The binder covers a mostly helical surface of a DinB family protein from an unclassified Sphingobacterium. This surface combines nonpolar side chains, a short acidic stretch and both ends of the chain shown. The binder is a nanobody, numbered sequentially along its chain. All structures and outcomes here come from computational prediction, with no binding measured.

Target: MIDLSTSHLKLIDEQTYTHKESPEKWSKKEILGHLIDSASNNHRRFLLAQFEVNPIIFYDQDKWCKYNHYQVAPTQQLIDLWSALNKQLVHLWTNLTDEDFQRRANDQTLAFLAADYNSHLAHHLNQITGYIYLN

Starting nanobody: QVQLVESGGALVQPGGSLRLSCAASGFTDPIIHMRWYRQAPGKEREWVAGMNVAKGTTSYEDSVKGRFTISRDDARNTVYLQMNSLKPEDTAVYYCNVFAWFDYWGQGTQVTVSS

## Candidate 1: Lys55Val

Binder Lys55, in CDR2, hydrogen-bonds to target Asn95 and lies against it. The predicted consequence of Lys55Val for complex formation is a large loss. The model cannot place the variant with confidence. Valine is short and has no side-chain donor, so it probably cannot replace lysine's reach or its hydrogen bond.

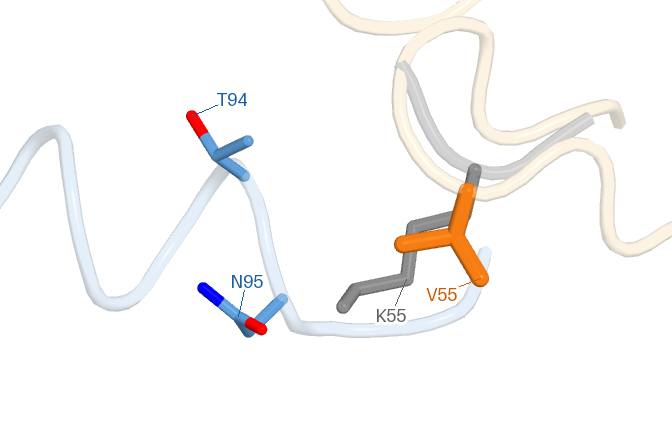
Lys55Val near target Thr94 and Asn95, with the old side chain gray, the new one orange and target residues blue. Throughout, dashed lines are the polar contacts of just the one model drawn; the text goes by what most predictions agree on, which may be fewer bonds.

## Candidate 2: Gly50Ala

Binder Gly50, also in CDR2, only grazes target Asp98. Gly50Ala is a large predicted regression from the best design so far. No reliable pose emerges, which suggests that even a methyl group may crowd this spot.

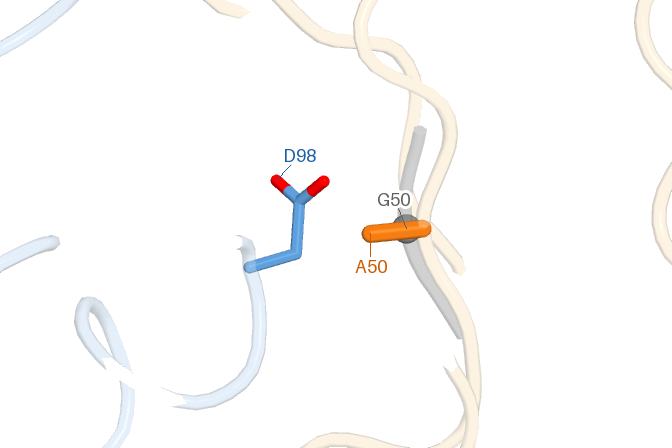
Gly50Ala beside target Asp98.

## Candidate 3: Arg35Ser

Binder Arg35, in CDR1, rests against target Asp98 and forms a salt bridge with it. After Arg35Ser, the binder is expected to hold the target far more loosely than the best design so far does. Its placement becomes uncertain. Serine lacks both the charge and the length to pair with the carboxylate as arginine does.

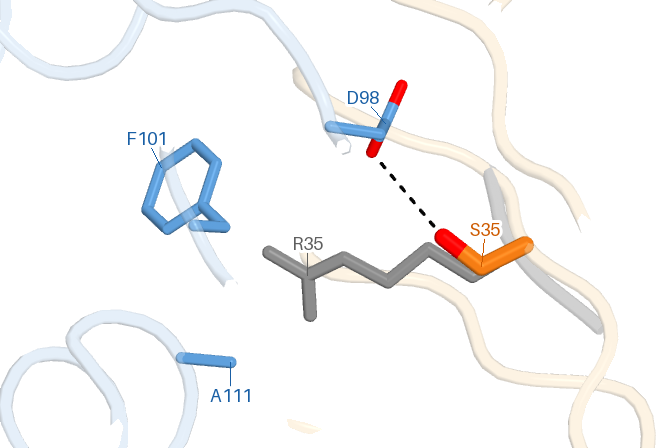
Arg35Ser with target Asp98, Phe101 and Ala111.

## Candidate 4: Phe99Tyr and Tyr104Ser

In the binder's CDR3, Phe99 contacts target Trp93 and Ala114, while Tyr104 contacts target Asn135. Together, Phe99Tyr and Tyr104Ser bring a large predicted loss in complex formation. There is no dependable pose to inspect. A hydroxyl at 99 may suit its nonpolar neighbours poorly, but the two effects cannot be separated.

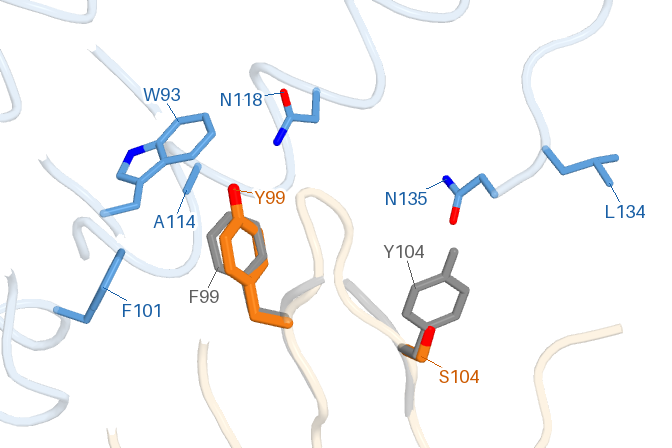
Phe99Tyr and Tyr104Ser, overlaid on the earlier pose, near target Trp93, Ala114 and Asn135.

## Candidate 5: Gly50Ile

This mutation puts a branched side chain on binder Gly50, at the edge of target Asp98. The prediction for Gly50Ile is a steep regression from the best design so far. As with alanine, the model settles on no pose, consistent with a lack of room.

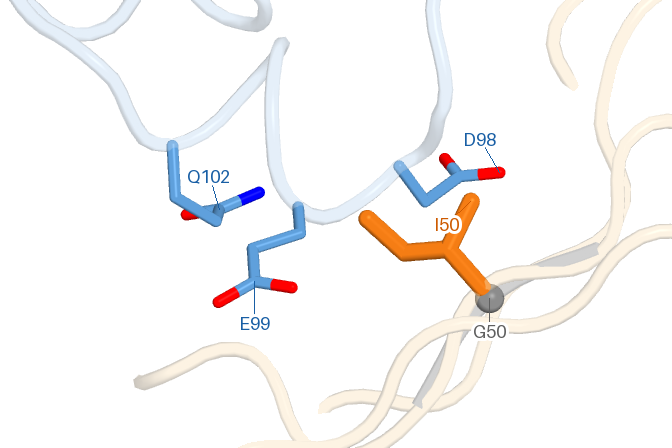
Gly50Ile, overlaid on the earlier pose, near target Asp98, Glu99 and Gln102.

## Candidate 6: Trp101Phe

Binder Trp101, in CDR3, sits among target Met1, Ile2, Val90, Trp93, Asn118 and Leu121, and its backbone hydrogen-bonds to Asn118. After Trp101Phe, the binder is predicted to grip more tightly than the best design so far, and the mutation is carried forward.

The phenyl ring keeps only target Met1, Asn118 and Leu121, and the backbone bond persists. Neighbouring binder Phe102 loses touch with target Met1. These contacts do not explain the gain, though a smaller ring may fit the hollow with less strain.

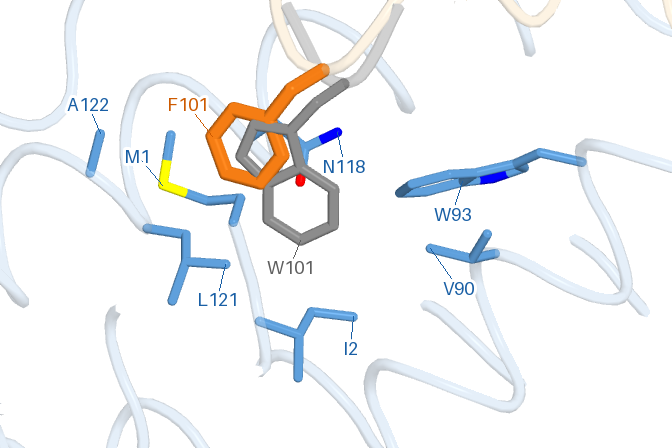
Trp101Phe among target Met1, Ile2, Val90, Trp93, Asn118 and Leu121.

## Candidate 7: Ser59Ile

Binder Ser59, in CDR2, now touches target Asp98 and Glu99 and hydrogen-bonds to the Glu99 backbone. The computed effect of Ser59Ile on complex formation is a large loss. The binder has no well-defined position. Isoleucine removes the hydroxyl and puts nonpolar bulk beside two acids, either of which could be costly.

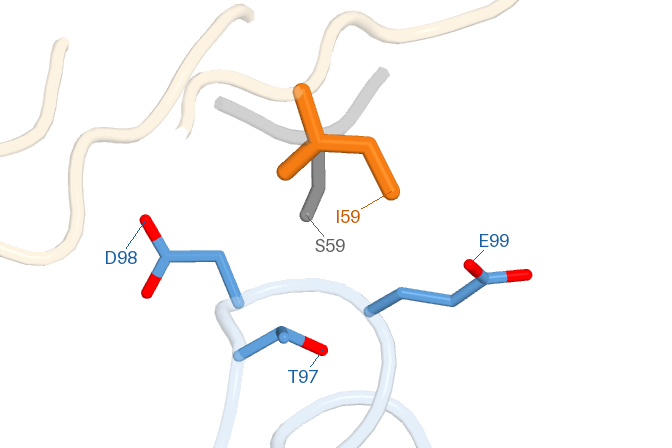
Ser59Ile near target Thr97, Asp98 and Glu99.

## Candidate 8: Met51Phe

Binder Met51, in CDR2, hydrogen-bonds to target Asp98 through its backbone. Met51Phe gives essentially no predicted change from the best design so far, and methionine stays. The bond survives, as expected of a main-chain contact. Elsewhere, binder Ile32 picks up target Thr94, while binder His33 and Ser59 lose contact with target Thr97 and Asp98, respectively.

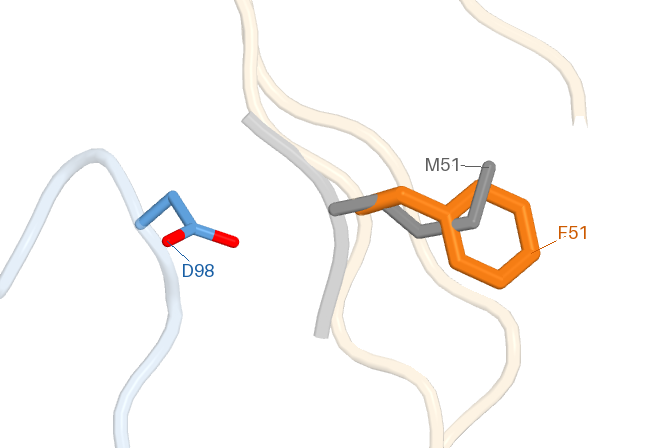
Met51Phe beside target Asp98.

## Candidate 9: Asp103Ser

Binder Asp103, in CDR3, leans on target Ala115. After Asp103Ser, the modelled hold on the target is tighter than that of the best design so far, so serine joins the design. It still touches Ala115, and the backbone of binder Asn52 gains a hydrogen bond to target Asp98. Shedding a charge beside a nonpolar methyl group plausibly helps.

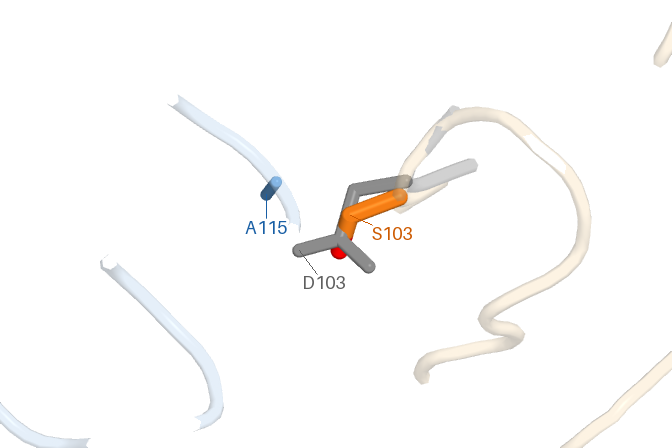
Asp103Ser beside target Ala115.

## Candidate 10: Arg35Lys

This mutation keeps the positive charge of binder Arg35, the salt-bridge partner of target Asp98. For complex formation, Arg35Lys means a large predicted loss. Yet lysine retains both the contact and the salt bridge, and binder Phe99 gains target Phe101. The contacts leave the drop unexplained. Arginine's flat guanidinium group, with its several donors, may engage the carboxylate better than a single amine can.

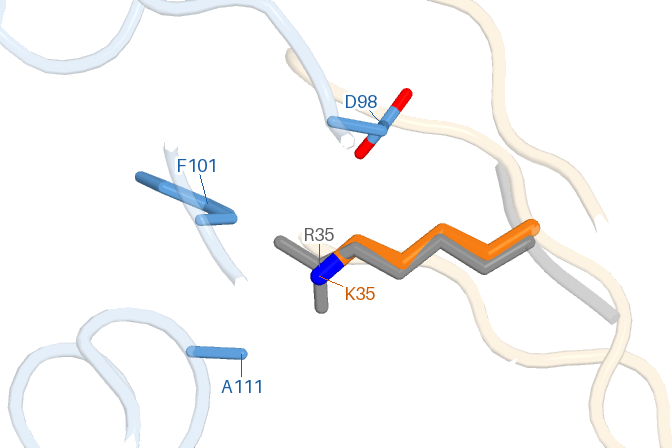
Arg35Lys with target Asp98, Phe101 and Ala111.

## Candidate 11: Ser103Ala

Binder Ser103 rests on target Ala115. Ser103Ala is computed to be about level with the best design so far, and serine stays. Alanine only brushes Ala115. The hydroxyl thus seems dispensable, which supports the idea that the earlier gain comes from removing aspartate.

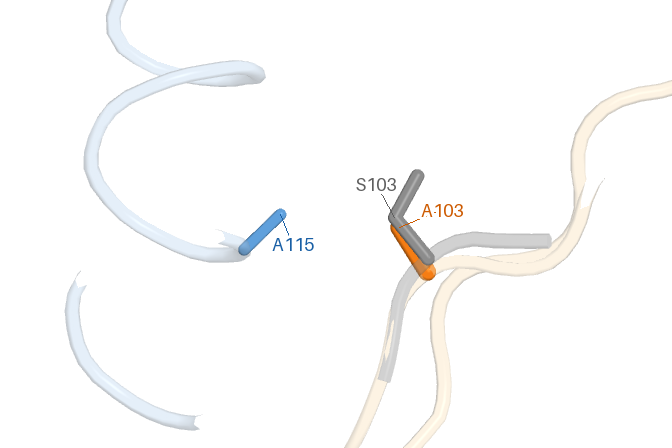
Ser103Ala beside target Ala115.

## Candidate 12: Phe99Asn

Binder Phe99 lies against target Trp93 and Ala114. After Phe99Asn, the binder is predicted to hold on much more loosely than the best design so far does. No trustworthy pose results. A short polar amide is probably a poor substitute for a hydrophobic group on this patch.

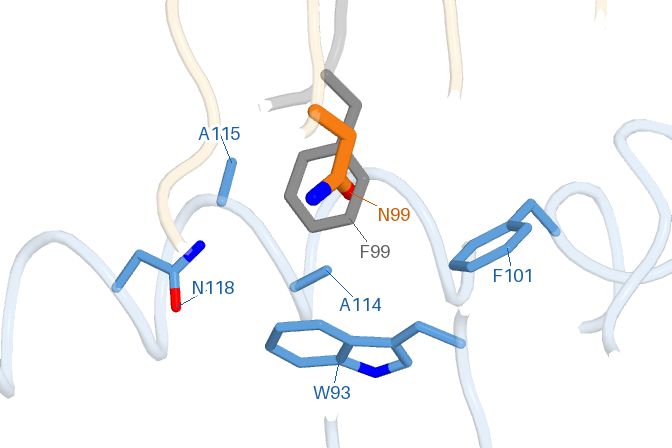
Phe99Asn near target Trp93, Phe101 and Ala114.

## Candidate 13: Arg35Asn and Phe101Ser

Binder Arg35 pairs with target Asp98, while binder Phe101 contacts target Met1, Asn118 and Leu121. The predicted result of Arg35Asn with Phe101Ser is a large loss in complex formation.

Asn35 touches and hydrogen-bonds to target Asp98 but cannot form a salt bridge. Ser101 keeps only the backbone bond to target Asn118, and binder Phe99 gains target Phe101. Losing either the charge pair or the ring could account for the drop.

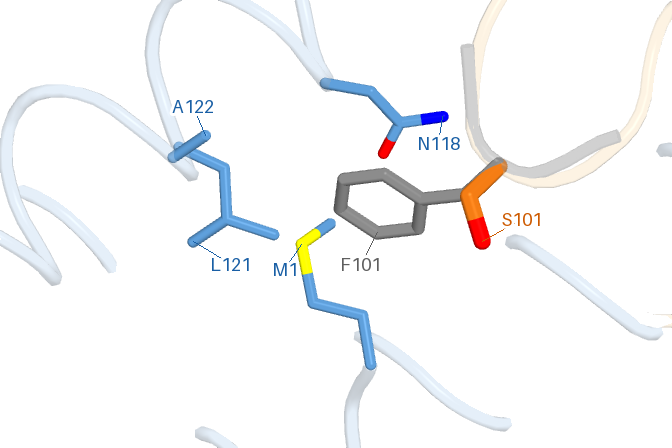
Phe101Ser near target Met1, Asn118, Leu121 and Ala122.

## Candidate 14: Phe99Met and Tyr104Asp

Binder Phe99 contacts target Trp93 and Ala114, and binder Tyr104 contacts target Asn135. Phe99Met with Tyr104Asp is a predicted improvement on the best design so far, and both mutations are kept.

Met99 lies against target Trp93 and Phe101, while Asp104 has no lasting contact with the target. Binder Asp29 also comes to rest on target Met1, and binder Phe101 reaches target Trp93. A flexible, nonpolar methionine may nestle well between the target's rings, but neither mutation can be credited alone.

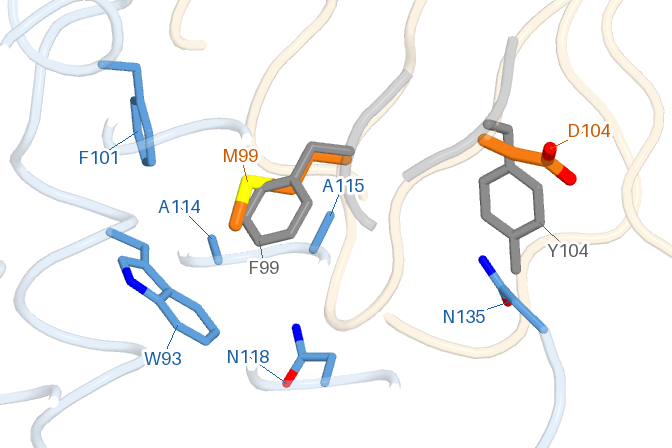
Phe99Met and Tyr104Asp near target Trp93, Phe101, Ala114 and Asn135.

## Candidate 15: Phe101Met

Binder Phe101 now contacts target Met1, Ile2, Val90, Trp93, Asn118 and Leu121. After Phe101Met, the expected grip is far looser than that of the best design so far. Methionine touches only target Met1 and keeps the backbone bond to Asn118, while binder Phe102 loses target Asn135. Hydrophobicity alone appears insufficient here, and a rigid ring probably fills the hollow better.

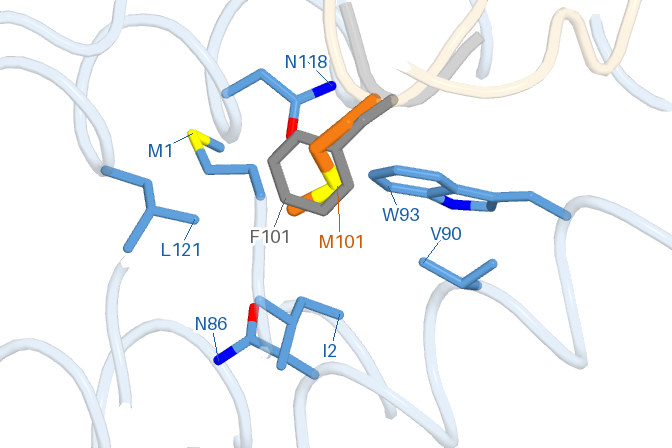
Phe101Met among target Met1, Ile2, Val90, Trp93, Asn118 and Leu121.

## Candidate 16: Gly50Ser

This mutation adds a small polar side chain to binder Gly50, which scarcely meets target Asp98. The modelled consequence of Gly50Ser for complex formation is a large loss. Again the pose is uncertain. Alanine, isoleucine and serine all fare badly, pointing to tight space or a backbone shape that needs glycine.

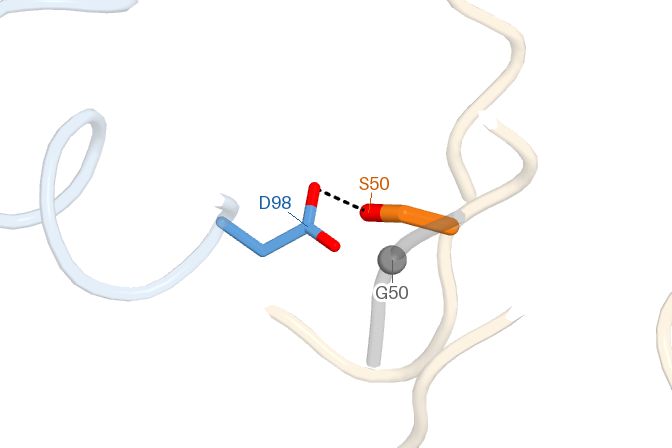
Gly50Ser beside target Asp98.

## The resulting design

The best design overall is candidate 14, carrying Phe99Met, Trp101Phe, Asp103Ser and Tyr104Asp. It is predicted to bind far better than the starting nanobody, with a confidently modelled interface.

Final nanobody: QVQLVESGGALVQPGGSLRLSCAASGFTDPIIHMRWYRQAPGKEREWVAGMNVAKGTTSYEDSVKGRFTISRDDARNTVYLQMNSLKPEDTAVYYCNVMAFFSDWGQGTQVTVSS

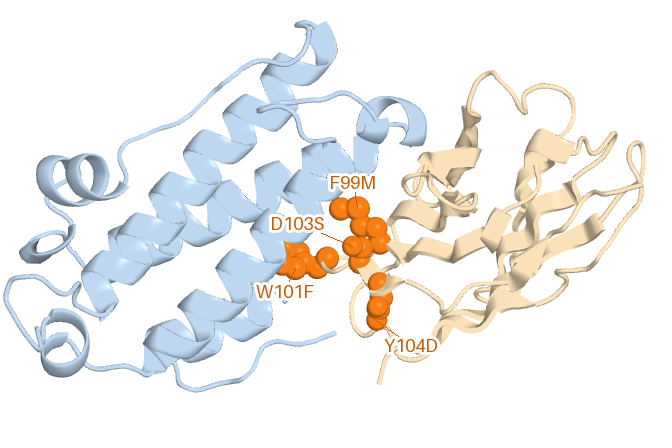
The whole final complex, with the target pale blue, the binder pale orange and side chains that differ from the start as orange spheres.

## What the target asks of a binder

The predictions favor a precise polar arrangement around target Asp98. Binder Arg35 supplies the salt bridge, while His33 and the backbones of residues 51 and 52 add hydrogen bonds, and framework Trp47 covers target Asp98, Glu99 and Gln102. Nearby, the model prefers glycine at binder position 50, a long donor such as Lys55 for target Asn95, and a small hydroxyl such as Ser59 for the target's Glu99 backbone.

On the nonpolar side, the predictions favor phenylalanine at binder position 101, in the hollow lined by target Met1, Ile2, Val90, Trp93 and Leu121, with binder Phe102 alongside. Position 99 suits a hydrophobic side chain against target Trp93, with methionine favored in combination with Asp104. Position 103 does best small and uncharged, and position 51 accepts methionine or phenylalanine.

The changes predicted to be worth avoiding are a side chain at binder position 50, replacement of Arg35 even by lysine, branched nonpolar residues at 55 or 59, a polar amide at 99, and loss of the ring at 101.